# Designing an antibody against a Bradyrhizobium avidin family protein

The target is an avidin family protein from Bradyrhizobium: MTWVGKWQNQYGSIVEITSEADGRIEGTFRTALADSGFYGQTVPIVGLHQGNCIGFSSVGSSAAGDRVVSYAGLLRDGKMETAWFVVSDKALVAAGEGEPATLKPLNWWRAVTTSIDTFERVM

The starting antibody Fv, numbered sequentially along each chain: VH: EVQLVQSGAEVKKPGSSVKVSCKASGGTSSVPLLSWVRQAPGQGLEWMGVIAFKTNKANYAQKFQGRVTITADESTSTAYMELSSLRSEDTAVYYCARQRYINRALDSWGQGTLVTVSS VL: NFMLTQPHSVSESPGKTVTISCTRSSGSFRYQYLQWYQQRPGSAPTTVIYEDDERPSGVPDRFSGSIDSSSNSASLTISGLKTEDEADYYCQSYEIRNQAVVFGGGTKLTVL

All structures and outcomes here are computed predictions, not measurements.

## Trial 1

How should heavy-chain tyrosine 101 to histidine, with light-chain isoleucine 96 to valine, affect binding?

Result: It is predicted to improve on the start, and this design becomes the incumbent, the base for further replacements. Heavy-chain His101 still lies against target Tyr11, Leu33 and Trp84, but loses a backbone hydrogen bond to Asp35. Light-chain Val96 keeps target Ser115 and releases Thr114. These contacts do not explain the gain.

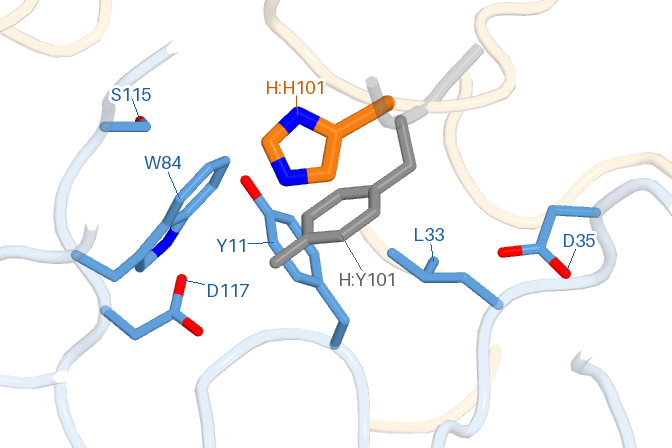
Heavy-chain tyrosine 101 (gray) to histidine (orange), with target residues including Tyr11, Leu33 and Trp84 (blue). Throughout, dashed lines are the polar contacts of just the one model drawn; only those that persist from model to model count as bonds in the text.

## Trial 2

Do heavy-chain asparagine 103 to serine and light-chain tyrosine 31 to histidine strengthen, weaken or preserve predicted binding?

Result: They weaken it, by this estimate. Light-chain Tyr31 spans target Val112 and Thr114, whereas histidine keeps only Val112, adding a hydrogen bond to its backbone. Heavy-chain Ser103 loses faint contacts with target Trp84 and Thr114. Smaller side chains may cover these strands less well.

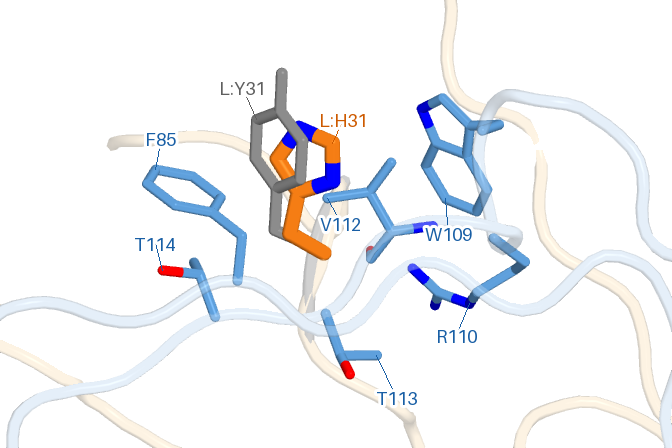
Light-chain tyrosine 31 to histidine, near target Val112 and Thr114.

## Trial 3

Are heavy-chain serine 30 to lysine and heavy-chain glutamine 99 to leucine expected to strengthen binding?

Result: Yes, likely, and both are carried forward. Neither position steadily touches the target before or after, so the effect may be indirect. Among other shifts, heavy-chain Leu33 reaches target Leu33, and heavy-chain Arg104 replaces light-chain Tyr94 in hydrogen bonding to target Ser115.

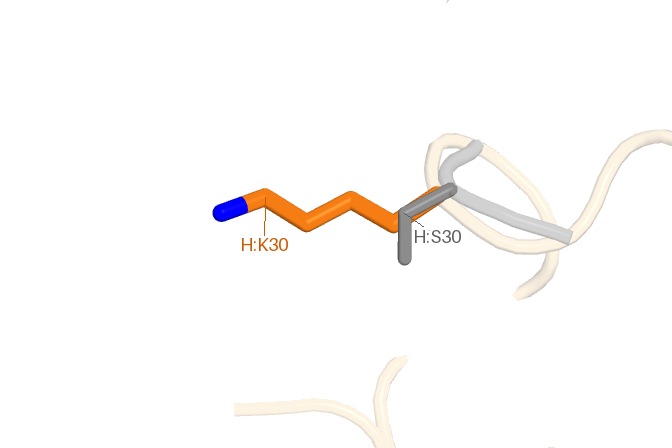
Heavy-chain serine 30 to lysine, with no target residue near enough to show.

## Trial 4

Would light-chain phenylalanine 29 to serine and light-chain valine 96 to lysine give a better predicted binder?

Result: No, a far worse one is expected. Light-chain Ser29 loses the ring's contact with target Trp109 and the backbone hydrogen bond to Arg110. Light-chain Ile67 and Ser69 also leave that tryptophan. Light-chain Lys96 gains contacts with target Thr114 and Ile116, but these may not make up for the broken hydrophobic cluster.

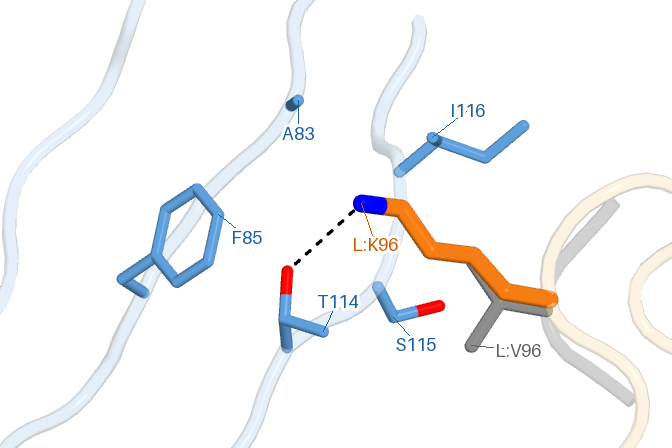
Light-chain valine 96 to lysine, beside target Thr114, Ser115 and Ile116.

## Trial 5

Does heavy-chain arginine 100 to tyrosine, with light-chain tyrosine 33 to glutamate, outperform the incumbent?

Result: No, it is predicted to underperform badly. Heavy-chain Tyr100 touches target Asp35 but, being neutral, cannot keep the salt bridge. Light-chain Glu33 trades packing against target Arg110 for a hydrogen bond to Thr113. Either loss could matter.

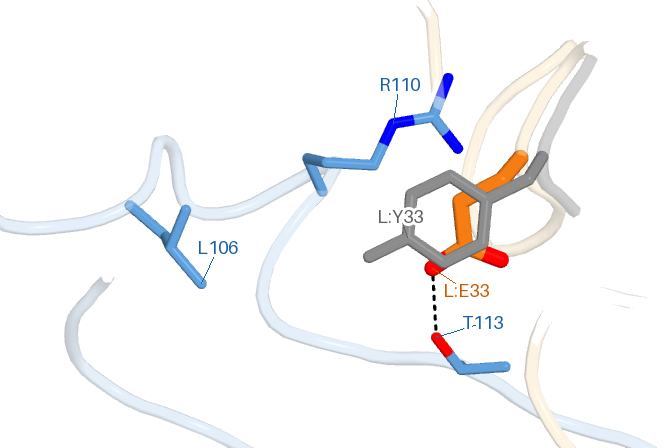
Light-chain tyrosine 33 to glutamate, with target Leu106, Arg110 and Thr113.

## Trial 6

What should we expect from heavy-chain lysine 57 to asparagine and heavy-chain histidine 101 to tyrosine?

Result: Predicted binding is much impaired. Heavy-chain Asn57 touches target Gln10 but gives up the salt bridge with Glu120. Heavy-chain Tyr101 keeps histidine's contacts and adds hydrogen bonds to target Trp84 and Asp117. The lost charge is a plausible cause, though it is not tested alone.

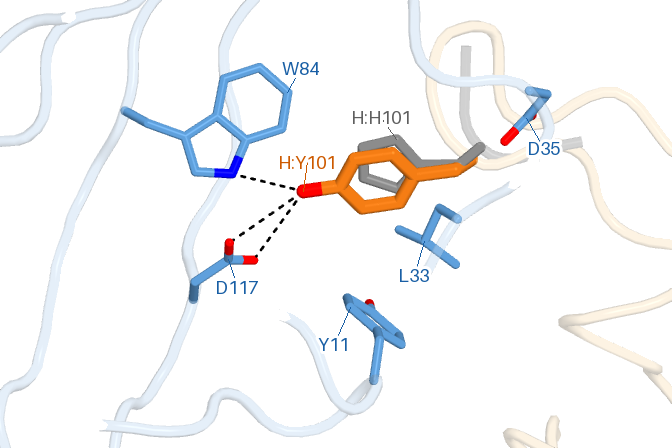
Heavy-chain histidine 101 to tyrosine, among target Tyr11, Trp84 and Asp117.

## Trial 7

Is predicted binding stronger, weaker or unchanged after heavy-chain leucine 33 to valine and light-chain aspartate 52 to glutamate?

Result: Much weaker, by this estimate. The shorter heavy-chain Val33 keeps target Tyr11 but no longer reaches target Leu33. Light-chain Glu52 retains the salt bridge with target Arg110. Both replacements conserve chemistry, which suggests that length or shape matters at one or both sites.

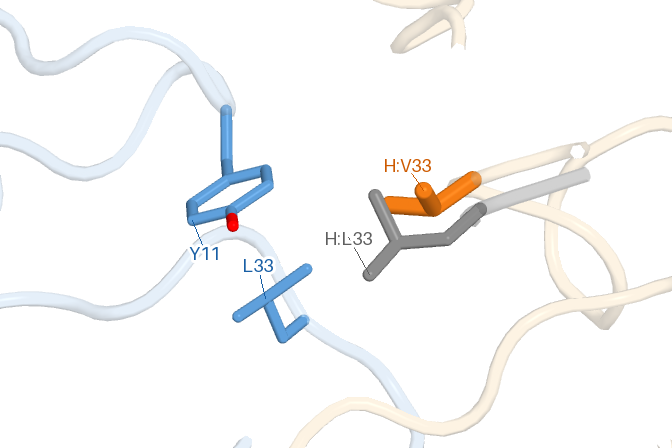
Heavy-chain leucine 33 to valine, beside target Tyr11 and Leu33.

## Trial 8

Are light-chain arginine 30 to phenylalanine and light-chain glutamine 99 to asparagine expected to tighten binding?

Result: No, they probably weaken it. Light-chain Phe30 touches target Trp108 as well as Trp109, but light-chain Phe29 and Ser69 lose the latter, perhaps displaced by the new ring. Light-chain Asn99 hydrogen bonds to target Ser115 instead of Gln10.

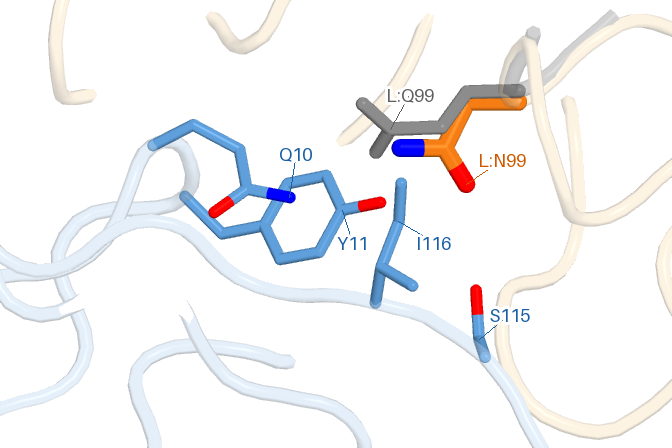
Light-chain glutamine 99 to asparagine, near target Gln10, Ser115 and Ile116.

## Trial 9

Would ordering heavy-chain threonine 55 to phenylalanine with light-chain glutamate 51 to aspartate be expected to get you a better binder?

Result: No, the prediction is a much poorer one. Heavy-chain Phe55 spreads onto target Gln8 and Gly12 but, lacking a hydroxyl, loses the hydrogen bond to the Gln10 backbone. Light-chain Asp51 loses a marginal contact with target Lys104. Extra bulk may be a poor substitute for a polar fit to the target's Gln10 loop.

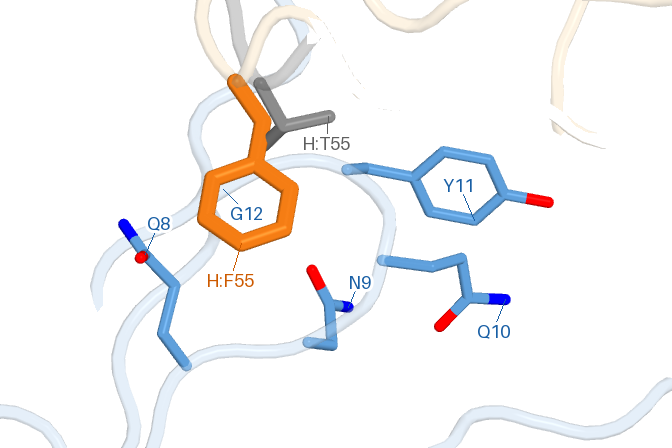
Heavy-chain threonine 55 to phenylalanine, along target Gln8 through Gly12.

## Trial 10

Does heavy-chain alanine 105 to glutamate, with light-chain serine 57 to tyrosine, beat the incumbent?

Result: Yes, it is predicted to bind better, and both replacements are kept. Where serine only grazes target Glu97, light-chain Tyr57 rests on Gly96 and Glu97. Glycine leaves its backbone exposed, which may suit a flat ring. Heavy-chain position 105 makes no steady contact either way, but could contribute indirectly.

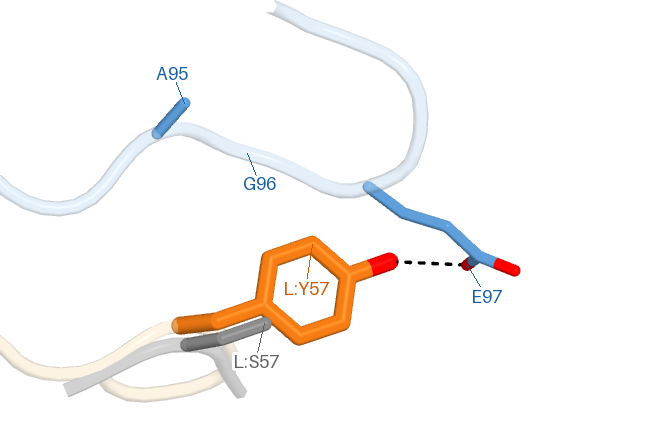
Light-chain serine 57 to tyrosine, by target Ala95, Gly96 and Glu97.

## Trial 11

How should light-chain tyrosine 50 to tryptophan and light-chain tyrosine 57 to leucine change binding?

Result: It is predicted to be impaired. Light-chain Trp50, in the framework, lacks tyrosine's hydroxyl and loses the hydrogen bond to the backbone of target Ala94. Light-chain Leu57 still meets target Gly96 and Glu97, though a branched side chain may fit less snugly.

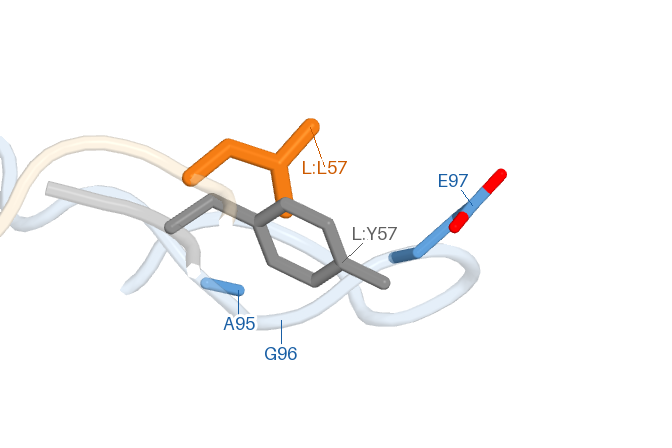
Light-chain tyrosine 57 to leucine, by target Gly96 and Glu97.

## Trial 12

Do heavy-chain arginine 100 to threonine and light-chain tyrosine 33 to proline strengthen, weaken or preserve predicted binding?

Result: They weaken it greatly, by this estimate. Heavy-chain Thr100, short and neutral, loses the salt bridge with target Asp35. Light-chain Pro33 only brushes target Arg110, where tyrosine packs, and may also distort its own loop.

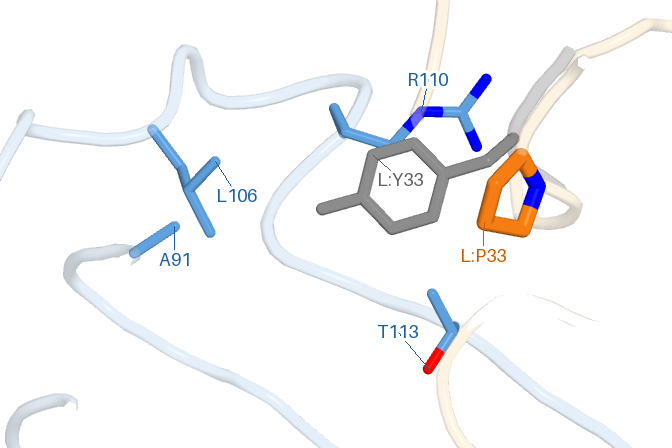
Light-chain tyrosine 33 to proline, with target Leu106, Arg110 and Thr113.

## Trial 13

Are light-chain phenylalanine 29 to aspartate and light-chain valine 96 to asparagine predicted to strengthen binding?

Result: No, it is expected to be far weaker. Light-chain Asp29 loses target Trp109 and Arg110, while light-chain Asn96 hydrogen bonds to target Ser115 but leaves Thr114. As in trial 4, a small polar residue seems ill suited to the tryptophan, although both trials also change light-chain position 96.

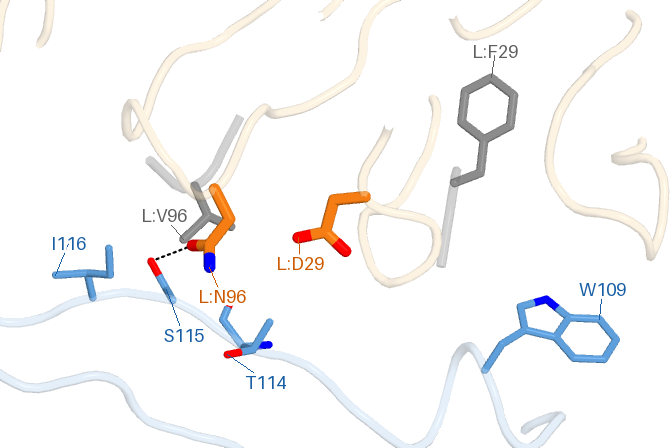
Light-chain valine 96 to asparagine and phenylalanine 29 to aspartate, with target Trp109, Thr114 and Ser115.

## Trial 14

Would heavy-chain arginine 104 to valine and light-chain tyrosine 31 to glutamine make a better predicted binder?

Result: No, a far worse one is expected. The side chain of heavy-chain Val104 cannot supply arginine's hydrogen bond to target Ser115. Light-chain Gln31 keeps target Thr114 but loses Val112, so, like histidine, it covers only part of tyrosine's footprint.

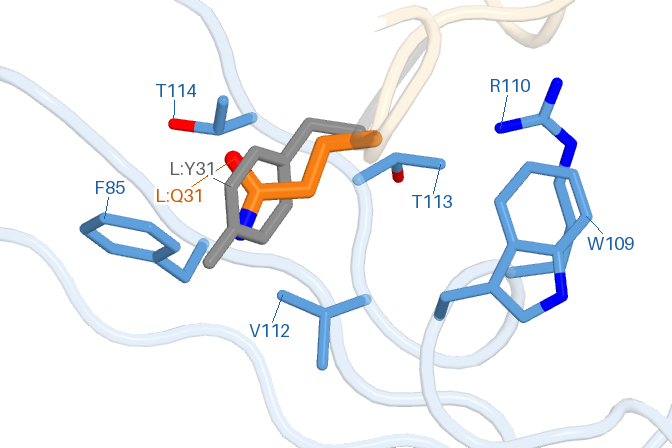
Light-chain tyrosine 31 to glutamine, near target Val112 and Thr114.

## Trial 15

Does heavy-chain arginine 100 to threonine, with heavy-chain histidine 101 to tyrosine, outperform the incumbent?

Result: No, its predicted binding falls far short. Heavy-chain Tyr101 keeps histidine's packing and adds a backbone hydrogen bond to target Asp35, but heavy-chain Thr100 forfeits the salt bridge there. Trials 5 and 12 share that loss with different companion replacements, which points to the charge pair.

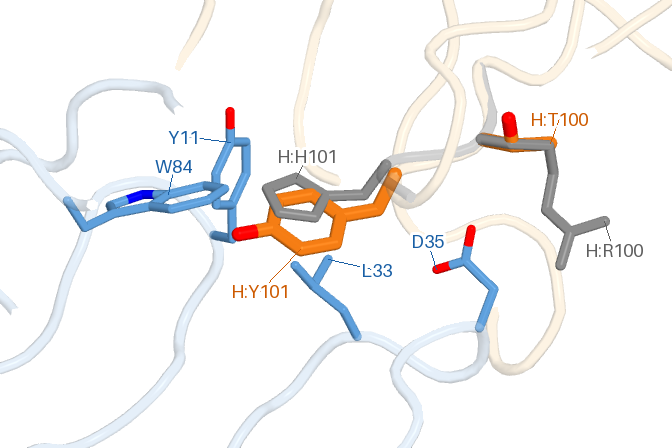
Heavy-chain histidine 101 to tyrosine and arginine 100 to threonine, with target Tyr11, Asp35 and Trp84.

## Trial 16

What is the expected effect of light-chain leucine 34 to serine and light-chain tyrosine 57 to phenylalanine?

Result: Predicted binding is impaired. Light-chain Phe57 still covers target Gly96 and Glu97, and light-chain position 34 skims target Arg110 either way. The contacts leave this decline unexplained.

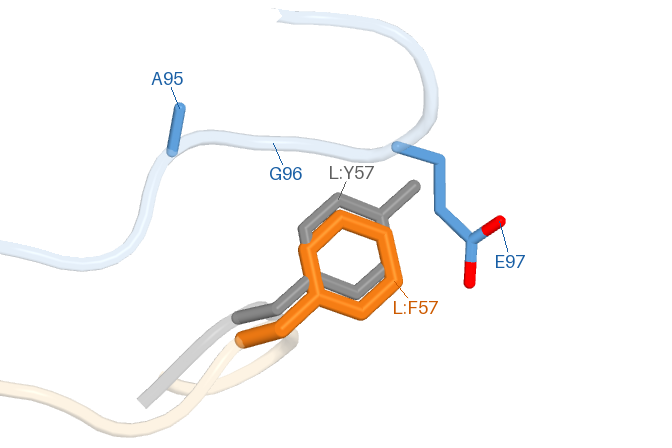
Light-chain tyrosine 57 to phenylalanine, by target Gly96 and Glu97.

## Trial 17

Is predicted binding strengthened, weakened or preserved by light-chain arginine 30 to tyrosine and light-chain glutamine 32 to glutamate?

Result: Sharply weakened, by this estimate. Light-chain Glu32 lacks glutamine's amide donor and loses the hydrogen bond to the backbone of target Thr114. Light-chain Tyr30 stays on target Trp109, but light-chain Phe29 and Ser69 lose it, echoing trial 8.

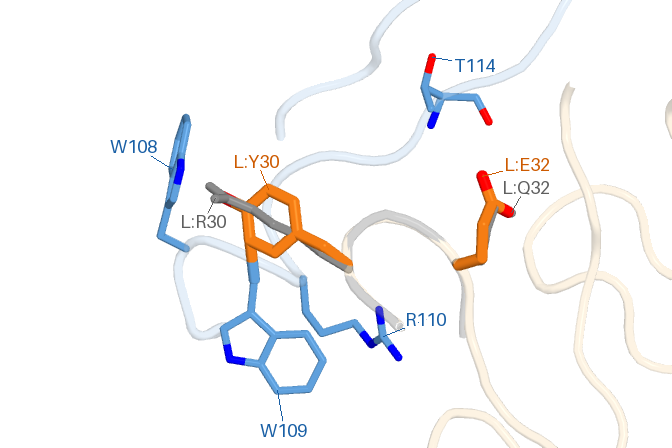
Light-chain arginine 30 to tyrosine and glutamine 32 to glutamate, with target Trp109, Arg110 and Thr114.

## What this target wants

The best design comes from trial 10 and is predicted to bind far better than the start. It carries heavy-chain Lys30, Leu99, His101 and Glu105, and light-chain Tyr57 and Val96.

Its sequence: VH: EVQLVQSGAEVKKPGSSVKVSCKASGGTSKVPLLSWVRQAPGQGLEWMGVIAFKTNKANYAQKFQGRVTITADESTSTAYMELSSLRSEDTAVYYCARLRHINRELDSWGQGTLVTVSS VL: NFMLTQPHSVSESPGKTVTISCTRSSGSFRYQYLQWYQQRPGSAPTTVIYEDDERPYGVPDRFSGSIDSSSNSASLTISGLKTEDEADYYCQSYEVRNQAVVFGGGTKLTVL

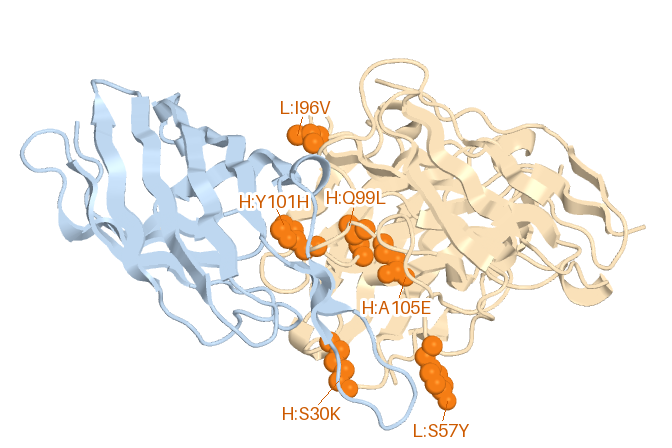
The final complex, with the target pale blue, the binder pale orange and side chains that differ from the start as orange spheres.

Because the replacements come in pairs, preferences at single positions are inferences. On the heavy chain, the predictions favor positive charges at 100 and 57, facing target Asp35 and Glu120. They favor leucine at 33 and histidine at 101 against the target's hydrophobic patch around Tyr11 and Leu33. Hydrogen bond donors suit heavy-chain 55 and 104, facing target Gln10 and Ser115.

On the light chain, they favor phenylalanine at 29 against target Trp109 and glutamine at 32 for the target's Thr114 backbone. Tyrosine suits light-chain 31, 33, 50 and 57, where it meets the target's Val112 strand, Arg110 and the loop from Ala94 to Glu97. Acidic residues at light-chain 52 to 54 pair with target Arg110 and Lys104.

The predictions disfavor removing salt bridges, trimming side chains that span neighboring target residues, and placing an aromatic ring at light-chain 30. Above all, they favor keeping these anchors intact, since new contacts repeatedly fail to offset their loss.